# Reworking a Minibinder Against a Putative Transcription Regulator

The target is a putative transcription regulator from Gammaproteobacteria; the chain shown may be one domain of it. The binder is a 90-residue minibinder.

Target sequence: MVSKEADIRNAIWQLAFQFKVSSKKAIRQYGLPLNGMHVRILHMIDATPACTANRIVLASGRDKAQITRLLKELESMSLIQRTPNPDDKRSQIVSLSEKGEALMARAREAEQDVVTRLLKGMKKDEIDTFVGLAGRMLDNLREE

Starting binder sequence: HKLDNDEQMEEFMDFLYKTDSFSDKEQAKEFKKFIKELRKKAAKPPSPLLKKMLATTAIELIDNDDYEEEFENADDEEQDELFEELLEKL

The two are predicted to dock like this:
């Protein structure tokens, strides 16, 4: 018999796994040798205005050396670019290049297709309830 | 200690986390090692959910979507045979 806690854990892991799979699959169609951390970092940059390497280190929970290496790899693929940070001259803003933006637009389309399939047959109030419950779970983790 | 199904899933999630920054070639090598060790430690066969996630990972590492349809259309015994084929191709 599977506990409710195990059911919740497995549901979270499976949803996260499927999102990662869909994004990576769409990005691989570009023929680039991207790993899962490359994809995670690209998503962070895409979602974060005025993103810096330090923001990525903090958000990812990975060590600085690893993030530095991964950012250099993405830069060597021409997927990201660095510009001066007007608010802190000791750091640079990391942003998507035109190639990176096109790649991430493709990834967002694939992820939207997954979301559409996940929500098939669900009512709007069910979707709203799920989002609200997920938010409460996240709030609980931040308070403790 | 022999791993129950929840512990097997935890081991797999840890594997994915640790290898997320690897090249496909490196991750495939580590995936084969992981499967070998998981089989030694498992108290019972992987759950249906874990089995599907393992197959999805192998199919991604081979980068051939034709296996995805074949796996979905197969019965349990055929899925086991297909998974062994995937491991050999990695």
């Amino acid at each position: 018999m599977v506990s409710k806690e195990a059911d919740i854990r497995n549901a979270i892991w499976q949803l996260a796994f499927q999102f990662k799979v869909s994004s990576k699959k769409a990005i691989r169609q570009y023929g680039l040798p991207l790993n899962g951390m490359h994809v995670r970092i690209l998503h962070m940059i895409d979602a974060t205005p005025a993103c810096t390497a330090n923001r990525i280190v903090l958000a990812s929970g990975r060590d600085k050396a690893q993030i530095t290496r991964l950012l250099k790899e993405l830069e060597s693929m021409s997927l990201i670019q660095r510009t001066p940070n007007p608010d802190d001259k000791r750091s640079q803003i990391v942003s998507l290049s035109e190639k990176g933006e096109a790649l991430m637009a493709r990834a967002r389309e694939a992820e939207q297709d997954v979301v559409t399939r996940l929500l098939k047959g669900m009512k709007k109030d069910e979707i709203d309830t799920f989002v609200g419950l997920a938010g409460r779970m996240l709030d609980n983790l931040r308070e403790e | 200690h022999k791993l129950d199904n929840d512990e097997q899933m935890e081991e797999f999630m840890d594997f994915l986390y640790k290898t997320d920054s690897f090249s496909d070639k490196e991750q495939a090598k580590e995936f084969k090692k992981f499967i070998k060790e998981l089989r030694k430690k498992a108290a019972k066969p992987p759950s249906p959910l874990l089995k599907k996630m393992l197959a999805t990972t192998a199919i991604e590492l081979i980068d051939n979507d034709d296996y995805e349809e074949e796996f979905e259309n197969a019965d349990d015994e055929e899925q086991d045979e297909l998974f062994e084929e995937l491991l050999e191709k990695l």

No binding has been measured here: every structure, contact and effect below is a computed prediction.

The target's site is mostly helical and strongly basic. Lys20, Lys24, Lys25, Arg28 and Arg62 supply positive charge, while Trp13, Phe17, Val21 and Met37 offer hydrophobic surface. In the starting model, binder helix 1 covers much of this site, helix 3 lies against Phe17, and acids on helices 1, 2 and 4 pair with the basic residues. Each variant below is built on the running best and compared with it.

## Phe22Met and Asp63Thr

Both binder residues sit in loops. Phe22 only grazes the target's Asn35, and Asp63 only grazes Arg28.

Modeling suggests that, upon these two replacements, the binder retains its affinity for the target, so the starting design remains the running best. Met22 forms a backbone hydrogen bond to Asn35, while Thr63 finds no lasting contact. Arg28 trades its salt bridge with binder Asp24 for one with binder Asp65. One acid replacing another may be why little changes.

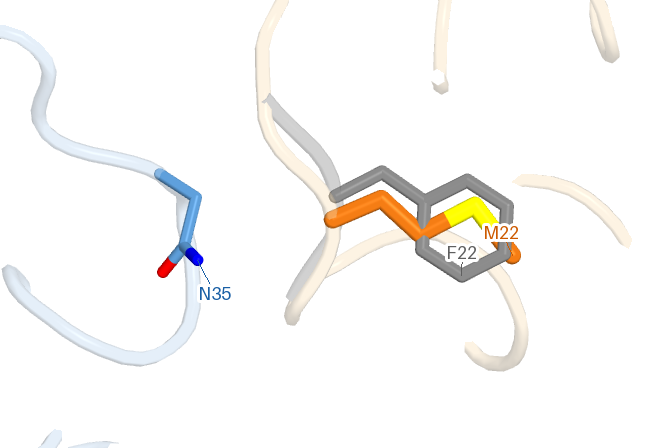
Close-up of Phe22Met beside target Asn35, with the old side chain in gray, the new one in orange and the target's residue in blue. Each close-up shows one of several predicted models, with close polar atoms joined by dashes; a bond that most other predictions lack is treated as absent in the text.

## Asp20Lys and Ser21Tyr

Asp20, on helix 1, forms a salt bridge with the target's Lys20, and its backbone bonds to the backbones of Gly36 and Met37. Next to it in the loop, Ser21 makes a backbone hydrogen bond to Asn35, another bond to Gln66, and packs against Met37 and Leu70.

After the two replacements, the binder is predicted to hold on to the target far more loosely than the running best does, and they are dropped. The model gives no reliable placement for either new side chain. Lysine puts positive charge where the target is already positive, a likely problem, though tyrosine's share is unknown.

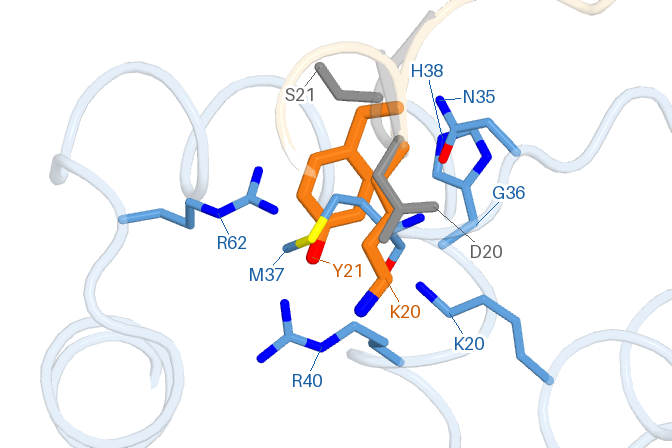
Close-up of Ser21Tyr and Asp20Lys, laid onto the earlier design's pose, with target residues Lys20, Asn35, Gly36, Met37, His38, Arg40 and Arg62.

## Glu10Arg and Glu68Asn

Glu10, on helix 1, pairs with the target's Arg9 and packs on Trp13. Glu68, on helix 4, forms a salt bridge with Lys25.

Judged against the running best, this pair is predicted to confer no change in binding to the target, and the running best stands. Arg10 still packs on Trp13 but now sits near the like charge of Arg9. Asn68 makes no steady contact, though binder Asp65 now packs on Lys25. The kept Trp13 packing may help offset the lost charge pairs.

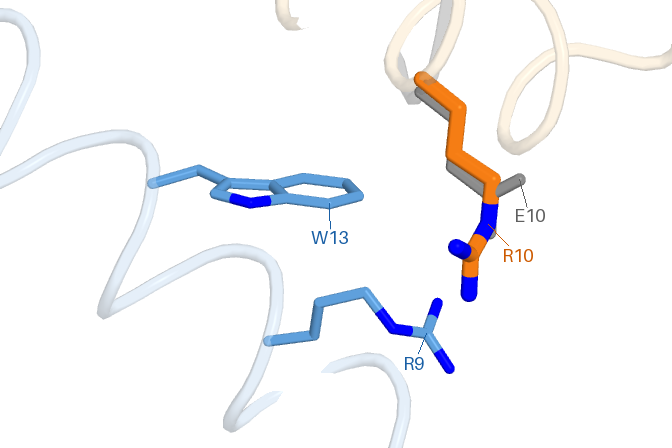
Close-up of Glu10Arg with target residues Arg9 and Trp13.

## Met13Phe, Tyr17Asp and Met53His

Met13 and Tyr17 are on helix 1. The first packs on the target's Trp13; the second packs on Arg62 and hydrogen-bonds to it through both backbone and side chain. Met53, on helix 3, packs on Phe17.

Modeling suggests that, upon this triple replacement, the binder loses affinity for the target, and the running best is kept. Yet Phe13 reaches both Trp13 and Phe17, Asp17 keeps the backbone bond and adds a salt bridge to Arg62, and His53 still packs on Phe17. These contacts do not explain the loss.

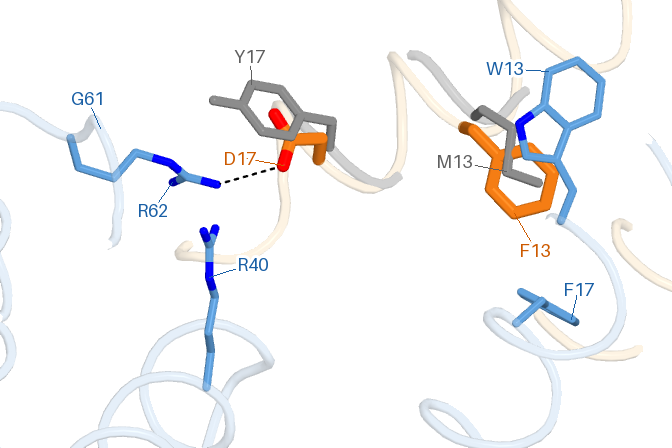
Close-up of Tyr17Asp and Met13Phe with target residues Trp13, Phe17, Arg40, Gly61 and Arg62.

## Asp6Lys and Asp20Glu

Both positions are on helix 1. Asp6 brushes the target's Ala6, Arg9 and Asn10; Asp20 has the salt bridge and backbone bonds described earlier.

After these replacements, the binder is predicted to hold on to the target more loosely than the running best does, so neither is carried forward. Glu20 keeps its old contacts and adds salt bridges to Arg40 and Arg62, but Lys6 touches nothing steadily. Elsewhere, Tyr17 loses its side-chain bond to Arg62, and Lys25 loses Asp65 while Arg28 gains Asp63. Putting a positive charge near Arg9 may contribute.

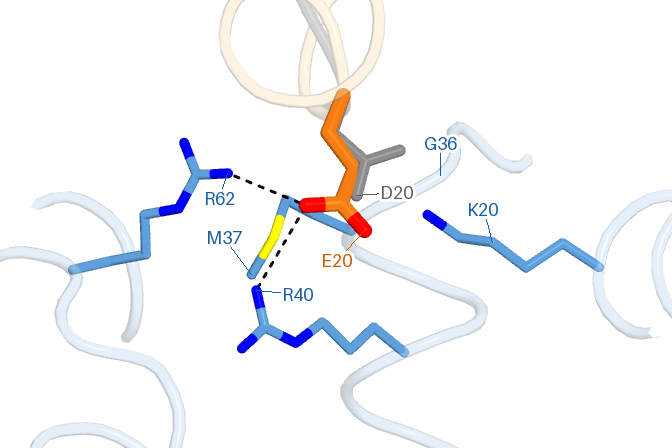
Close-up of Asp20Glu with target residues Lys20, Gly36, Met37, Arg40 and Arg62.

## Ser21Gly and Glu60Phe

Ser21, in the loop after helix 1, touches the target's Asn35, Met37, Gln66 and Leu70. Glu60, on helix 3, only skims Val21, Lys24 and Arg28.

Judged against the running best, this pair is predicted to confer improved binding to the target, and it becomes the new running best. Gly21 keeps only the backbone bond to Asn35. Phe60 packs on Lys24, Lys25 and Arg28 and adds a backbone hydrogen bond to Arg28. Binder Asp20 gains a salt bridge with Arg62 but gives up its backbone bonds to Gly36 and Met37. The large phenylalanine probably helps by covering the long basic side chains, though the glycine's effect is not separated from it.

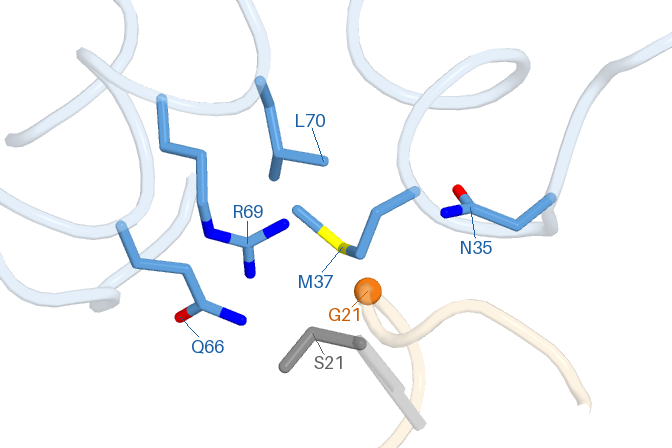
Close-up of Ser21Gly with target residues Asn35, Met37, Gln66, Arg69 and Leu70.

## Met13Phe and Phe60Tyr

Met13 packs on the target's Trp13 from helix 1. Phe60 is the helix 3 residue just introduced, lying over Lys24, Lys25 and Arg28.

Modeling suggests that, upon these replacements, the binder loses affinity for the target, and the running best is unchanged. Phe13 still packs on Trp13, and Tyr60 keeps every contact of Phe60 while adding a side-chain hydrogen bond to Arg28. Asp20 swaps its salt bridge with Arg62 for backbone bonds to Gly36 and Met37. The contacts leave the result unexplained.

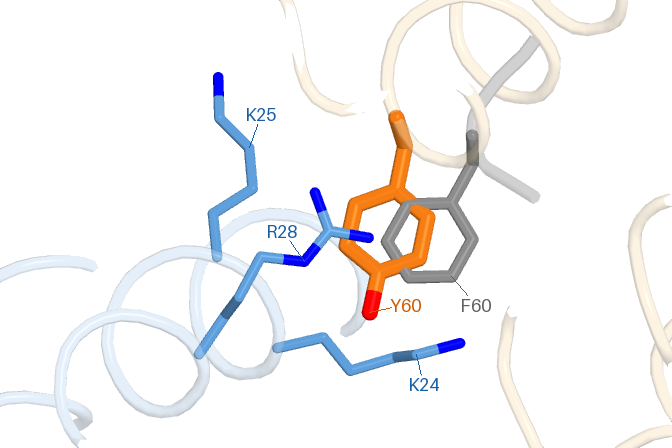
Close-up of Phe60Tyr with target residues Lys24, Lys25 and Arg28.

## Glu10Thr, Glu26Pro and Phe60Trp

Glu10 now packs on the target's Trp13 without a salt bridge. Glu26, on helix 2, touches nothing steadily, and Phe60 covers the Lys24, Lys25 and Arg28 patch.

After this triple replacement, the binder is predicted to hold on to the target far more loosely than the running best does, and it is set aside. No trustworthy interface emerges to compare. Proline fits poorly within a helix, so Pro26 may disturb the fold, but the three effects cannot be separated.

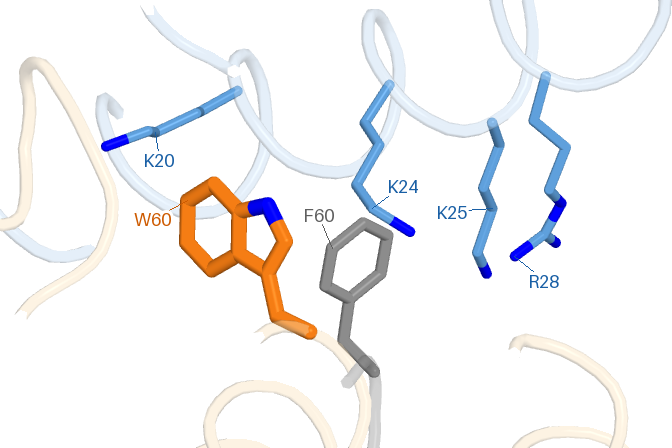
Close-up of Phe60Trp with target residues Lys20, Lys24, Lys25 and Arg28.

## Lys18Asp and Asp20Thr

Both residues are on helix 1. Lys18 lightly touches the target's Gln66, while Asp20 forms salt bridges with Lys20 and Arg62 and packs on Met37.

Judged against the running best, this pair is predicted to confer greatly diminished binding to the target, and it goes no further. The new side chains have no dependable modelled position. Threonine carries no charge to pair with Lys20 and Arg62, which is a plausible cause.

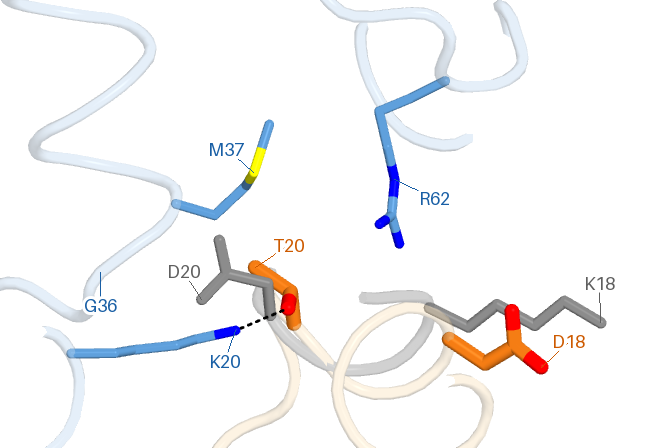
Close-up of Asp20Thr and Lys18Asp with target residues Lys20, Gly36, Met37 and Arg62.

## Phe22Met, Asp24Ser and Glu26Met

Phe22 grazes the target's Asn35 from its loop. On helix 2, Asp24 forms a salt bridge with Arg28, and Glu26 has no steady contact.

Modeling suggests that, upon this triple replacement, the binder loses much of its affinity for the target, and the running best holds. Again the pose is too uncertain to read. Serine cannot replace aspartate's charge opposite Arg28, but whether that drives the loss is unclear: the first variant also lost this bridge, without a predicted penalty.

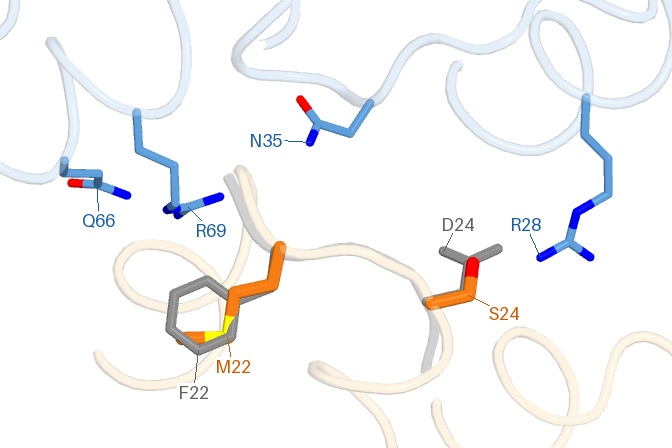
Close-up of Phe22Met and Asp24Ser, laid onto the earlier design's pose, with target residues Arg28, Asn35, Gln66 and Arg69.

## Glu10Asp, Asp20Asn and Phe60His

Glu10 packs on the target's Trp13, Asp20 pairs with Lys20 and Arg62, and Phe60 covers Lys24, Lys25 and Arg28.

After these three replacements, the binder is predicted to hold on to the target far more loosely than the running best does, so all three are discarded. The model offers no reliable contacts. Asparagine is close to aspartate in size but lacks its charge, which probably matters beside two basic residues; the other changes may matter too.

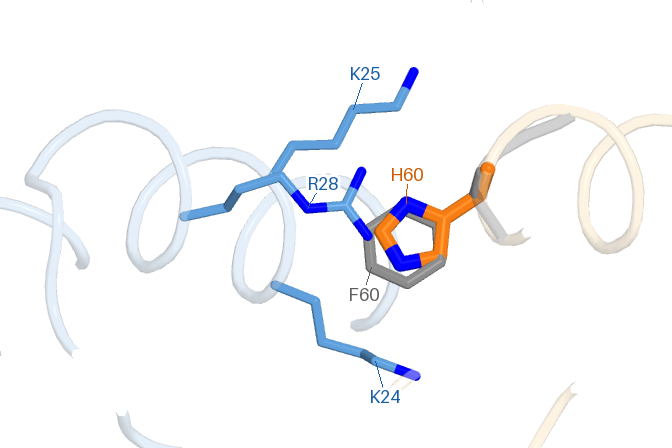
Close-up of Phe60His, laid onto the earlier design's pose, with target residues Lys24, Lys25 and Arg28.

## Tyr17Lys and Asp24Glu

Tyr17, on helix 1, packs on the target's Arg62 and bonds to it through backbone and side chain. Asp24, on helix 2, pairs with Arg28.

Judged against the running best, this pair is predicted to confer greatly diminished binding to the target, and the running best remains. Neither new residue can be placed with confidence. Glutamate preserves the negative charge, whereas Lys17 would face Arg62 with like charge, making it the likelier culprit.

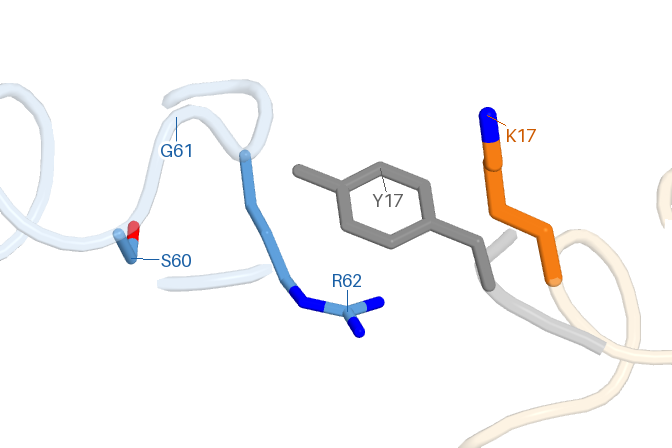
Close-up of Tyr17Lys with target residues Ser60, Gly61 and Arg62.

## Met13Leu, Leu16Glu and Leu49Ile

On helix 1, Met13 packs on the target's Trp13 and Leu16 on Phe17. On helix 3, Leu49 packs on Asn10 and Gln14.

Modeling suggests that, upon this triple replacement, the binder gains affinity for the target, and the variant becomes the new running best. Leu13 and Ile49 keep their predecessors' contacts. Glu16 leaves Phe17 and forms a salt bridge with Lys20. Tyr17 gains a side-chain bond to the backbone of Gly61, and Thr56 packs on Val21, while Glu10 loses Trp13. The added negative charge suits this basic site and may help, but the three changes are not isolated.

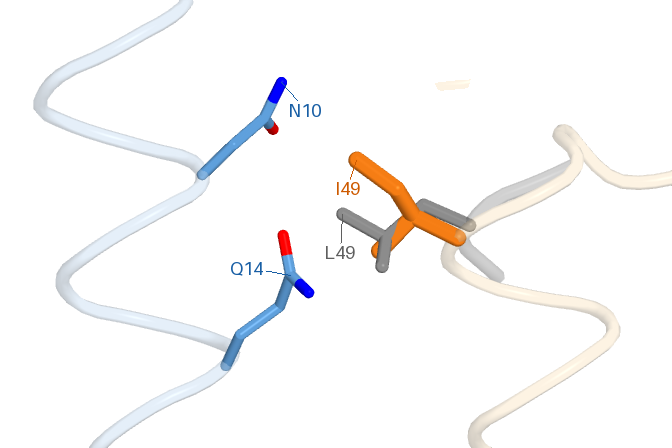
Close-up of Leu49Ile with target residues Asn10 and Gln14.

## Tyr17Lys and Gly21Tyr

Tyr17 now bonds to the target's Gly61 as well as Arg62. Gly21, in the loop, has only its backbone bond to Asn35.

After these replacements, the binder is predicted to hold on to the target far more loosely than the running best does, and they are rejected. Tyr21 keeps the Asn35 bond, packs on Met37, Arg62 and Gln66, and hydrogen-bonds to Gln66. Lys17, however, merely skims Arg62. Repulsion between those like charges may outweigh the contacts gained next door.

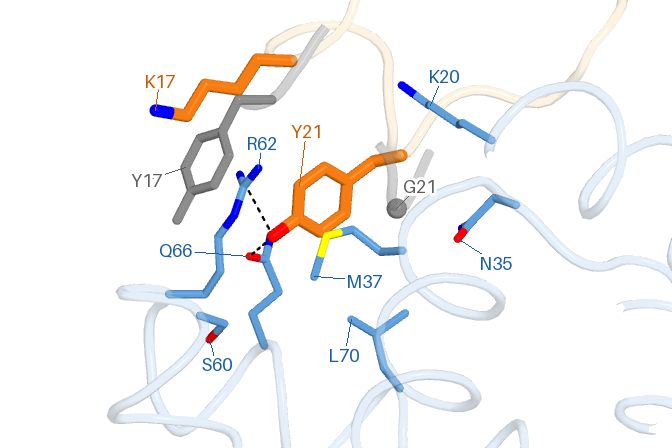
Close-up of Gly21Tyr and Tyr17Lys with target residues Lys20, Asn35, Met37, Ser60, Arg62, Gln66 and Leu70.

## Glu16Leu, Lys18Gln and Phe60Tyr

Glu16, on helix 1, pairs with the target's Lys20, and nearby Lys18 brushes Gln66. Phe60, on helix 3, covers Lys24, Lys25 and Arg28.

Judged against the running best, this triple replacement is predicted to confer diminished binding to the target, and it is not adopted. Leu16 returns to Phe17, Gln18 makes no steady contact, and Tyr60 matches the contacts of Phe60. Tyr17 loses its bond to Gly61. Losing the charge pair with Lys20 is one plausible reason.

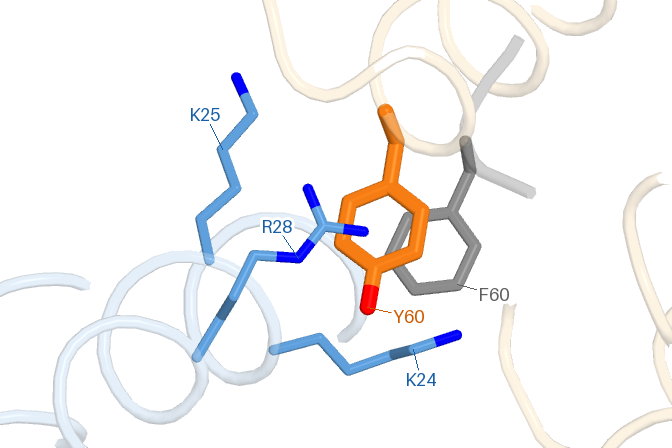
Close-up of Phe60Tyr with target residues Lys24, Lys25 and Arg28.

## Tyr17Asp, Met53Phe and Thr56Ile

Tyr17 contacts the target's Gly61 and Arg62. On helix 3, Met53 packs on Phe17, and Thr56 on Phe17 and Val21.

Modeling suggests that, upon this triple replacement, the binder retains its affinity for the target, so the running best stays. Asp17 forms salt bridges with Arg40 and Arg62 and keeps the backbone bond to Arg62. Phe53 spreads over Trp13, Gln14 and Phe17; Ile56 adds Gln18. Glu16 and Asp20 both pair with Lys24, though Asp20 lets go of Arg62. The larger hydrophobic side chains on helix 3 may compensate for the lost tyrosine.

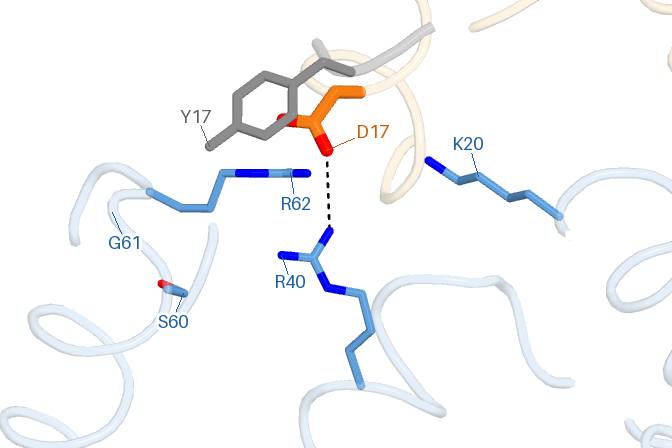
Close-up of Tyr17Asp with target residues Lys20, Arg40, Ser60, Gly61 and Arg62.

## Asp20Ile and Asp65Leu

Asp20, on helix 1, pairs with the target's Lys20 and Arg62 and packs on Lys20 and Met37. Asp65, on helix 4, pairs with Lys25.

After these replacements, the binder is predicted to hold on to the target far more loosely than the running best does, and both are abandoned. No dependable pose results. Two acids facing basic residues become uncharged, which likely hurts, though the share of each is unknown.

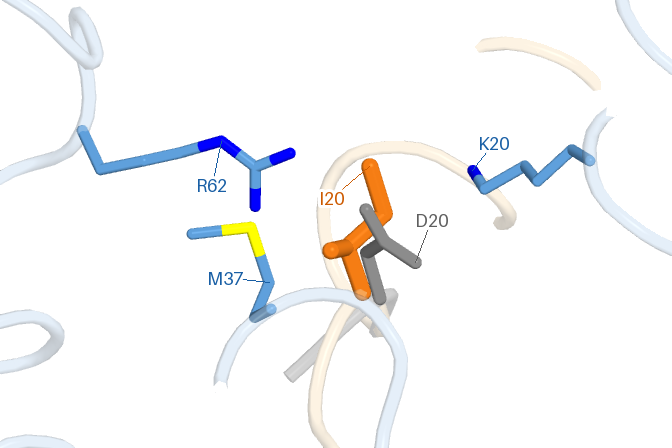
Close-up of Asp20Ile, laid onto the earlier design's pose, with target residues Lys20, Met37 and Arg62.

## Tyr17Glu and Phe60Val

Tyr17 holds the target's Gly61 and Arg62 from helix 1, and Phe60 covers Lys24, Lys25 and Arg28 from helix 3.

Judged against the running best, this pair is predicted to confer diminished binding to the target, and the running best is retained. Glu17 only skims Lys20 and Arg62. Val60 keeps the backbone bond to Arg28 but packs on Lys25 alone. Binder Gln27 gains a bond to Lys24, while Asp20 loses Arg62 and Asp65 loses Lys25. Valine is probably too small to cover the patch as phenylalanine does.

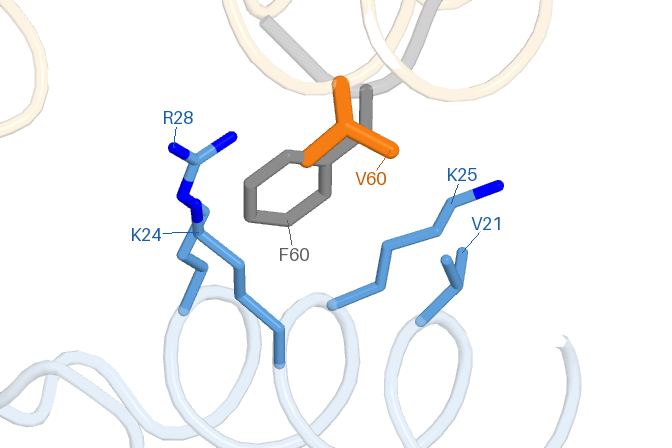
Close-up of Phe60Val with target residues Val21, Lys24, Lys25 and Arg28.

## Met9Ile and Phe22Leu

Met9, on helix 1, packs on the target's Trp13. Phe22, in the loop, grazes Asn35 and Arg69.

Modeling suggests that, upon these replacements, the binder retains its affinity for the target, and the running best is not replaced. Ile9 still packs on Trp13, and Leu22 still grazes Asn35. Glu10 and Met53 also pack on Trp13, and Glu16 adds a salt bridge with Lys24, while Tyr17 loses Gly61. Swapping one hydrophobic residue for another fits the small effect.

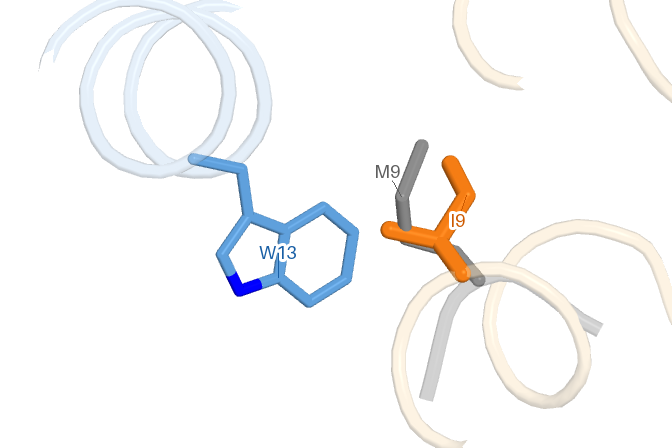
Close-up of Met9Ile with target residue Trp13.

## The Overall Best Design

The best design overall is the variant that introduced Met13Leu, Leu16Glu and Leu49Ile on top of Ser21Gly and Glu60Phe. It is predicted to bind far better than the starting design, through a confidently modelled interface.

Final binder sequence: HKLDNDEQMEEFLDFEYKTDGFSDKEQAKEFKKFIKELRKKAAKPPSPILKKMLATTAIFLIDNDDYEEEFENADDEEQDELFEELLEKL

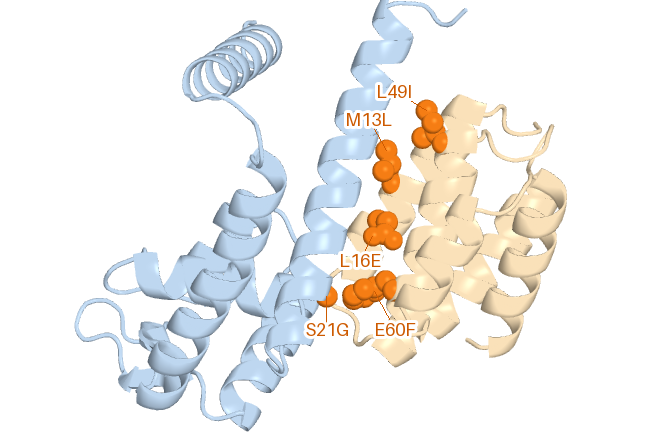
The whole final complex, with the target in pale blue, the binder in pale orange and the side chains that differ from the start as orange spheres.

## What This Target Wants from a Binder

The predictions favor a binder that combines acids for the basic rim with hydrophobic side chains for Trp13 and Phe17.

Position 20 is the clearest case for an acid. Lysine, threonine, asparagine and isoleucine there all appear in variants predicted to be far worse, and even glutamate appears in a worse one, though always alongside other changes. Aspartate is the safest choice. Glutamate at 16 also looks favorable. Acids at 24 and 65 have basic partners, but their individual value is unproven.

Position 17 favors tyrosine, which holds Arg62 and Gly61. Lysine coincides with a large predicted loss both times, so positive charge is best avoided. Aspartate gives mixed results, depending on its companions.

Position 60 favors phenylalanine over Lys24, Lys25 and Arg28. Tyrosine, valine, tryptophan and histidine all come with predicted losses, but never alone.

Positions 9, 12, 13, 53 and 56 face the hydrophobic patch. Leucine suits 13, while phenylalanine there accompanies a loss twice. Isoleucine seems acceptable at 9, and phenylalanine at 53 and isoleucine at 56 are tolerated together.

Position 21 can be glycine, keeping its backbone bond to Asn35; tyrosine fares badly there, but only beside a new lysine. Position 22 appears forgiving of hydrophobic swaps. Above all, the predictions advise against adding positive charge near Lys20 and Arg62, or removing the aspartate that faces them.